# Editing a minibinder against a FrmR family regulator

The starting design was a helical minibinder of 94 residues, modelled against a DNA-binding transcriptional regulator of the FrmR family from Bacillaceae, or possibly one domain of it. Nothing here was measured: every structure and outcome is a computed prediction.

Target sequence: MKYDDNIKNRMKRIQGQISGVLKMMEEEKDCKDVVTQLSAVKSALDRTSALVVSKNLEACIRQADSDENAEKLINEAVNLLVKSR

Starting design: HEDRSEEEKIAEFKELLRRLAREMLRIRREGRERGVSREEVEELLREIAEFMADLIEAAEDELFLESLGSAAEIADRFIDKLLSALERAAERNR

The binder met a largely helical surface with its first two helices. On helix 1, Phe13, Leu17, Ala21, Met24 and Leu25 covered a hydrophobic strip that included the target's Val82, Val78, Ile74 and Ile61. On helix 2, Leu45, Ala49, Met52, Ala53 and Ile56 lay along the target's surface from Glu58 to Ala50. Salt bridges bordered these contacts, joining binder Arg22 and Arg29 to target Glu71 and Asp67, and acidic residues of helix 2 to target Arg47, Lys55 and Arg62.

Each round edited the current lead, the best binder up to that point, and was judged against it.

Round 1. The edit E6T, in helix 1, left predicted affinity about the same. The glutamate had only grazed target Arg85, and threonine made no lasting contact, so there was apparently little to lose here. Binder Arg18 gained a hydrogen bond to target Asn79, but the starting design remained the current lead.

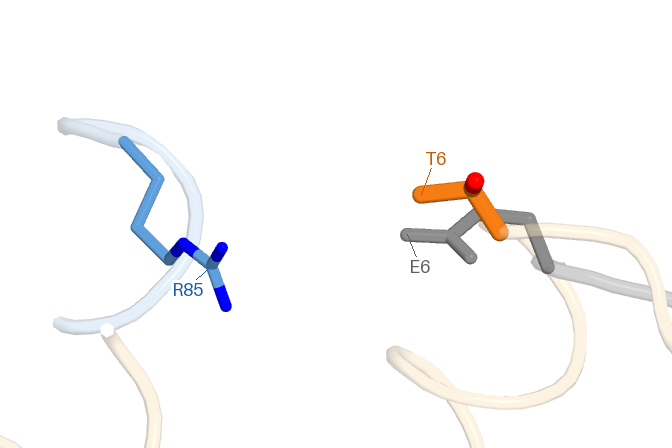
E6T near target Arg85, with the old side chain in gray, the new one in orange and the target residue in blue. The close-ups each come from a single predicted structure, whose polar contacts are dashed; some don't hold up in repeat predictions, and the text doesn't count them.

Round 2. R46Y, in helix 2, was computed to be roughly neutral and was not kept. Tyrosine removed a positive charge beside target Lys55, still rested against that residue, touched target Asn6 and hydrogen-bonded to target Asp4. Binder Glu50 also gained a salt bridge with target Arg10. However, helix 1 lost some contacts with target Ile61 and Ala70, which may have offset the gains.

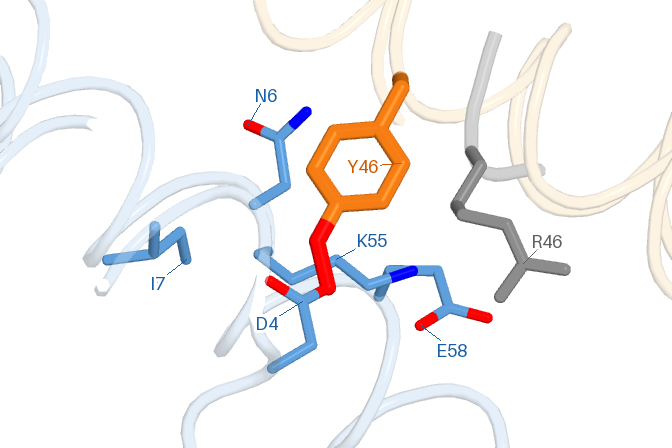
R46Y with target Asp4, Asn6, Ile7, Lys55 and Glu58.

Round 3. With I56T, in helix 2, predicted affinity increased. Threonine kept the isoleucine's contacts with target Ala50 and Leu81 and also reached Arg85. Binder Leu17 now met target Leu81, and binder Ala49 gained a backbone hydrogen bond to target Ser54, although binder Arg28 lost some contacts. The smaller side chain, still beta-branched, may have let the helices settle more closely. This variant became the current lead.

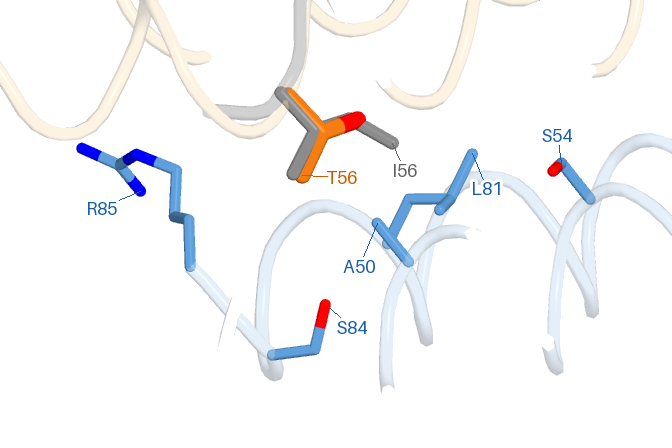
I56T with target Ala50, Ser54, Leu81, Ser84 and Arg85.

Round 4. Together, I10L in helix 1, E50P in helix 2 and L65N in helix 3 decreased predicted affinity sharply. The original residues had only brushed the target, yet the variant could not be placed reliably against it and was dropped. Proline disrupts a helix's backbone hydrogen bonding, making E50P a plausible cause, but the effects of these edits could not be separated.

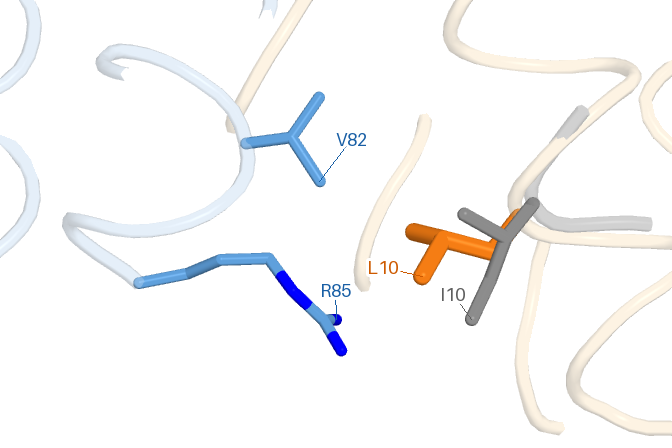
I10L with target Val82 and Arg85.

Round 5. E57W, in helix 2, was computed to be unfavorable and was set aside. The glutamate had lain against target Arg47 and formed a salt bridge with it. Tryptophan touched both Asp46 and Arg47 of the target, but its bulk apparently did not make up for the lost charge pair.

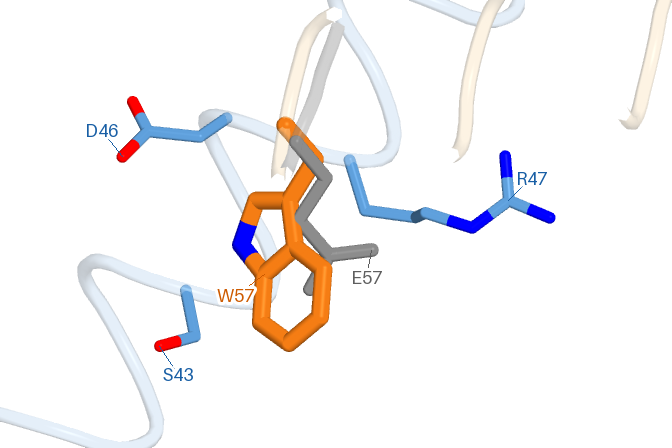
E57W with target Ser43, Asp46 and Arg47.

Round 6. Predicted affinity hardly moved with K9Q, in helix 1. Neither lysine nor glutamine held a contact with the target, and shifts elsewhere, around target Arg62 and Ile74, had no clear net effect. The current lead was unchanged.

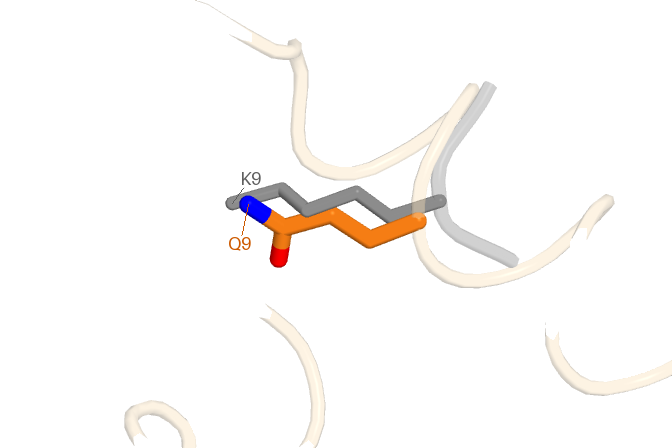
K9Q, with no target residue near enough to be drawn.

Round 7. A large decrease in predicted affinity followed L45R, in helix 2. Leucine had rested against target Glu58, and the arginine variant had no dependable modelled arrangement on the target. A neighboring glutamate might seem to invite arginine, but target Arg62 was also near, and a long, charged side chain may have brought repulsion or spoiled the packing. Leucine stayed.

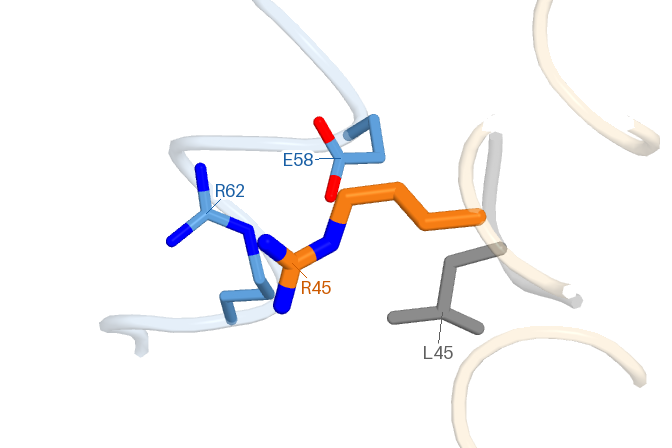
L45R, overlaid on the earlier design's pose, with target Glu58 and Arg62.

Round 8. E60H, in helix 2, made no appreciable difference to predicted affinity and was not adopted. Histidine replaced a like-charge encounter with target Asp46 by a hydrogen bond, and also bonded to the backbone of target Arg85. Meanwhile, binder Ala59 lost its backbone hydrogen bond to that arginine, and helix 1 lost packing against target Ile61 and Ile74. Better local chemistry seems to have been balanced by losses elsewhere.

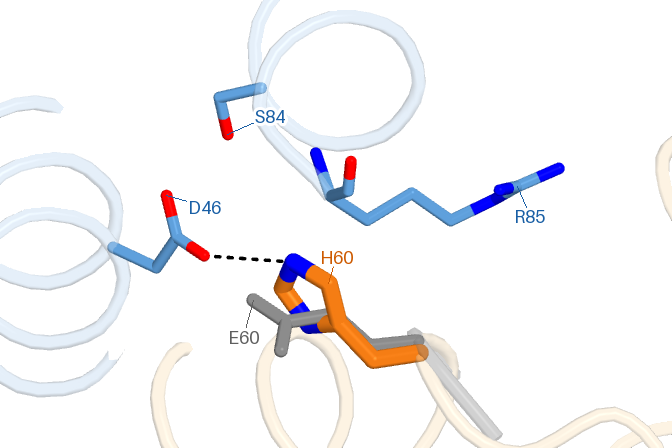
E60H with target Asp46, Ser84 and Arg85.

Round 9. Predicted affinity decreased with M24Q, in helix 1. Methionine had spanned target Glu58 and Ile61, whereas glutamine kept only Ile61. The side chains are similar in length, but a polar amide probably suited this partly hydrophobic patch less well than a flexible thioether. The edit was discarded.

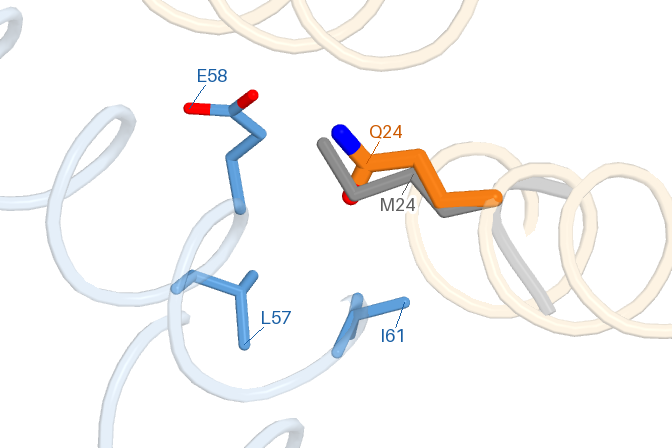
M24Q with target Leu57, Glu58 and Ile61.

Round 10. A49K, in helix 2, was computed to be strongly unfavorable. Alanine had sat directly against target Ser54, close enough for a backbone hydrogen bond. With lysine, no convincing complex emerged, which suggests that there was too little room for a long, charged side chain. Alanine was retained.

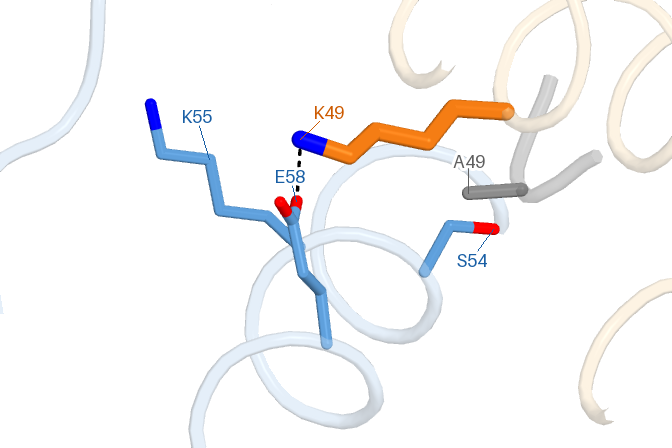
A49K with target Ser54, Lys55 and Glu58.

Round 11. Combining R28K in helix 1 with R38E and E57V in helix 2 increased predicted affinity. Binder Lys28 preserved the hydrogen bonds to the backbone of target Ile61 and Ala64 and added packing against Ile61. Binder Glu38 made no stable contact, but the positive charge that had faced target Arg62 was gone. Binder Val57 still touched target Arg47, without the salt bridge. Less repulsion and closer packing may have outweighed that loss, though no single edit could be credited. All three were carried forward in the current lead.

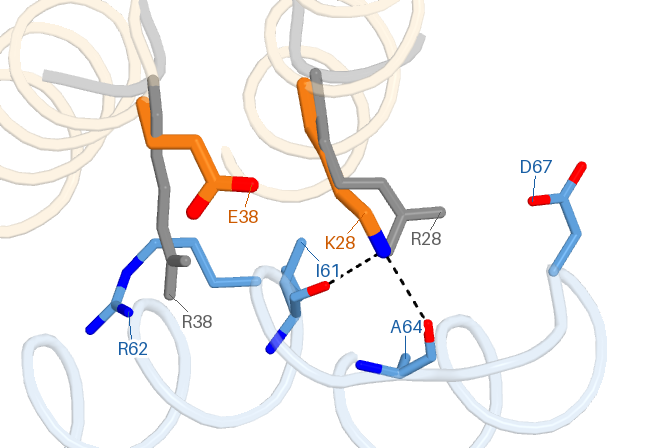
R28K and R38E with target Ile61, Arg62, Ala64 and Asp67.

Round 12. After E60S, in helix 2, predicted affinity was essentially unchanged. Serine removed the negative charge near target Asp46, but gave up packing there and only skimmed target Arg85. Relief of repulsion and loss of contact may have cancelled, and the glutamate stayed.

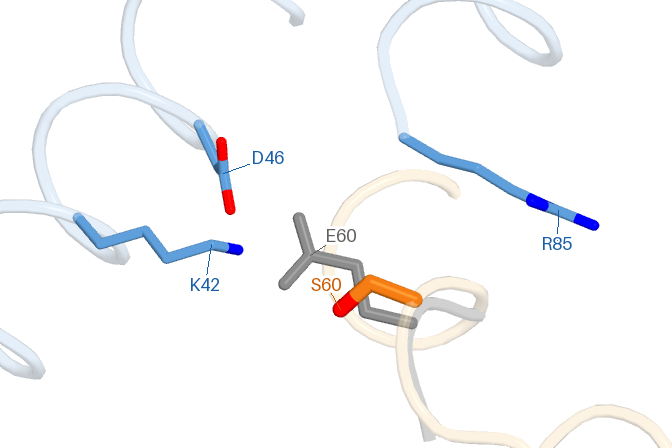
E60S with target Lys42, Asp46 and Arg85.

Round 13. R46L, in helix 2, was computed to be favorable. By now the arginine made only glancing contact with target Glu58, and leucine settled against that residue. Binder Leu25 regained contact with target Ile61, binder Arg32 hydrogen-bonded to the backbone of target Arg62, and binder Ala59 recovered its backbone bond to target Arg85. Tyrosine had removed the same charge without benefit in an earlier design, so leucine's compact shape may have mattered more than neutrality alone. The edit joined the current lead.

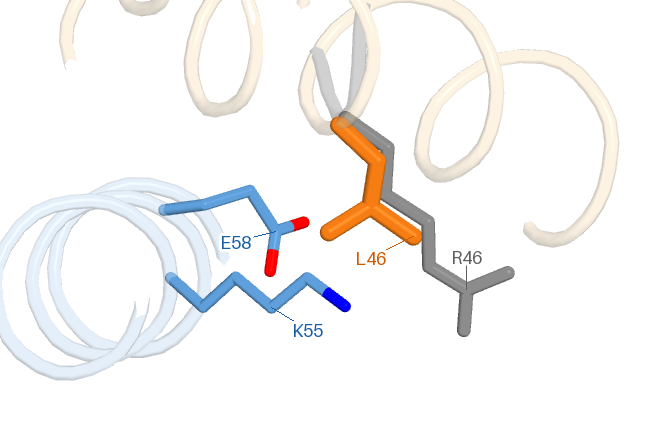
R46L with target Lys55 and Glu58.

Round 14. A59K, in helix 2, decreased predicted affinity and was not kept. The backbone hydrogen bond to target Arg85 disappeared, and lysine scarcely reached target Leu81 and Val82. Binder Glu60 also lost contact with target Asp46 and Arg85. A larger, positive side chain near that arginine may have pushed this end of the interface apart.

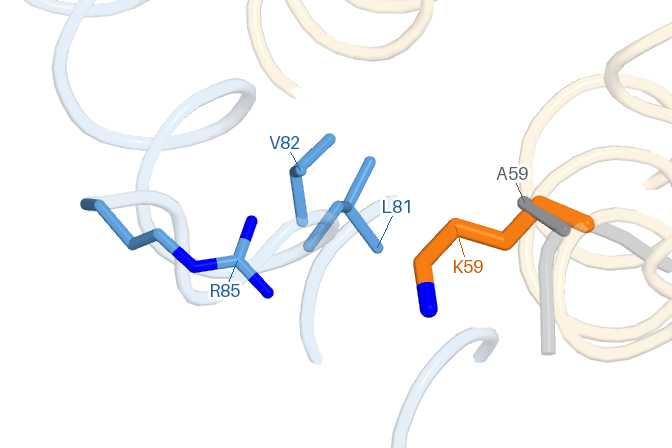
A59K with target Leu81, Val82 and Arg85.

Round 15. F13H and K28Y in helix 1, with E42P in helix 2, were computed to be highly unfavorable. Histidine lost most of the phenylalanine's contact with target Val82. Tyrosine hydrogen-bonded to the target backbone at Arg62 instead of Ile61 and Ala64. Proline removed the salt bridge with target Arg62 and may have distorted helix 2. Any of these could have contributed, and none was retained.

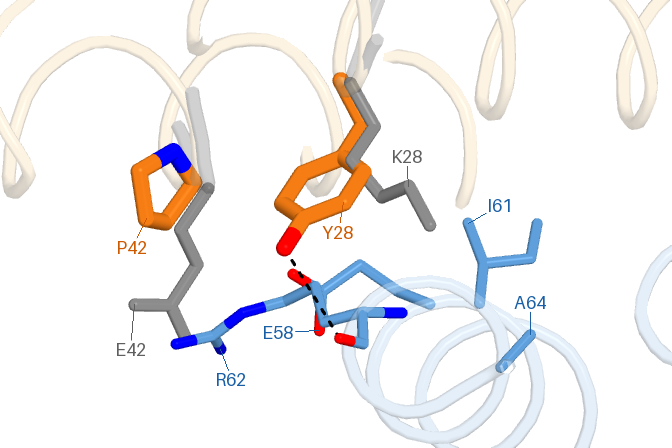
K28Y and E42P with target Glu58, Ile61, Arg62 and Ala64.

Round 16. Predicted affinity decreased steeply with A21Y, in helix 1. Alanine had touched target Ile74, while tyrosine also reached target Leu57, Ala77, Val78 and Leu81 and hydrogen-bonded to Ser54. However, binder Met24 lost contact with target Leu57, and binder Arg32 and Ala49 lost their hydrogen bonds to the target. Despite its added contacts, the ring probably acted as a wedge in a tight space. The edit was dropped.

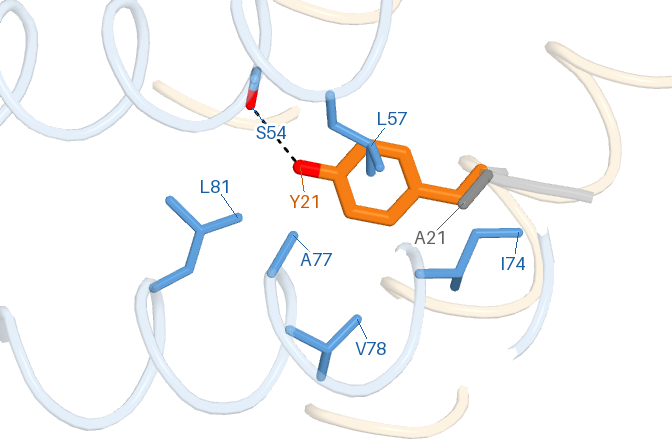
A21Y with target Ser54, Leu57, Ile74, Ala77, Val78 and Leu81.

The best design overall came from round 13. It carried R28K, R38E, R46L, I56T and E57V, its interface was modelled with confidence, and its predicted affinity was far above that of the start.

Final design: HEDRSEEEKIAEFKELLRRLAREMLRIKREGRERGVSEEEVEELLLEIAEFMADLTVAAEDELFLESLGSAAEIADRFIDKLLSALERAAERNR

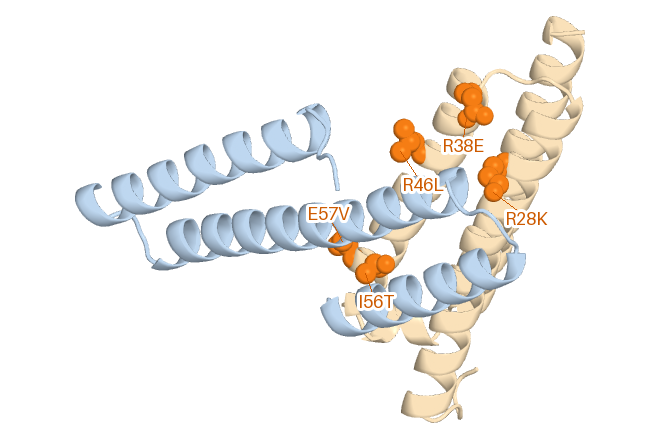
The final complex, with the target in pale blue, the binder in pale orange and the side chains that differ from the start as orange spheres.

Against this target, the predictions favor nonpolar side chains at binder positions 13, 17, 24 and 25, covering the target's hydrophobic strip, and leucines at 45 and 46 beside target Glu58. They favor small residues where the helices approach closely: alanine at binder positions 21, 49 and 59, and threonine at 56. Of the nonpolar positions, 17 and 25 were never edited and 13 changed only in combination, so their roles rest mainly on modelled contacts.

Around this core, the best model pairs binder Arg22, Arg29, Glu42 and Asp54 with target Glu71, Asp67, Arg62 and Arg47, respectively. It also bonds binder Lys28 to the target backbone and avoids a positive charge at binder position 38. The edits tried at binder positions 6, 9 and 60 made little difference. The predictions disfavor bulky or positive side chains at the alanine sites, polar or charged replacements at 24 and 45, tryptophan at 57 and, on the weaker evidence of combined edits, proline within helix 2.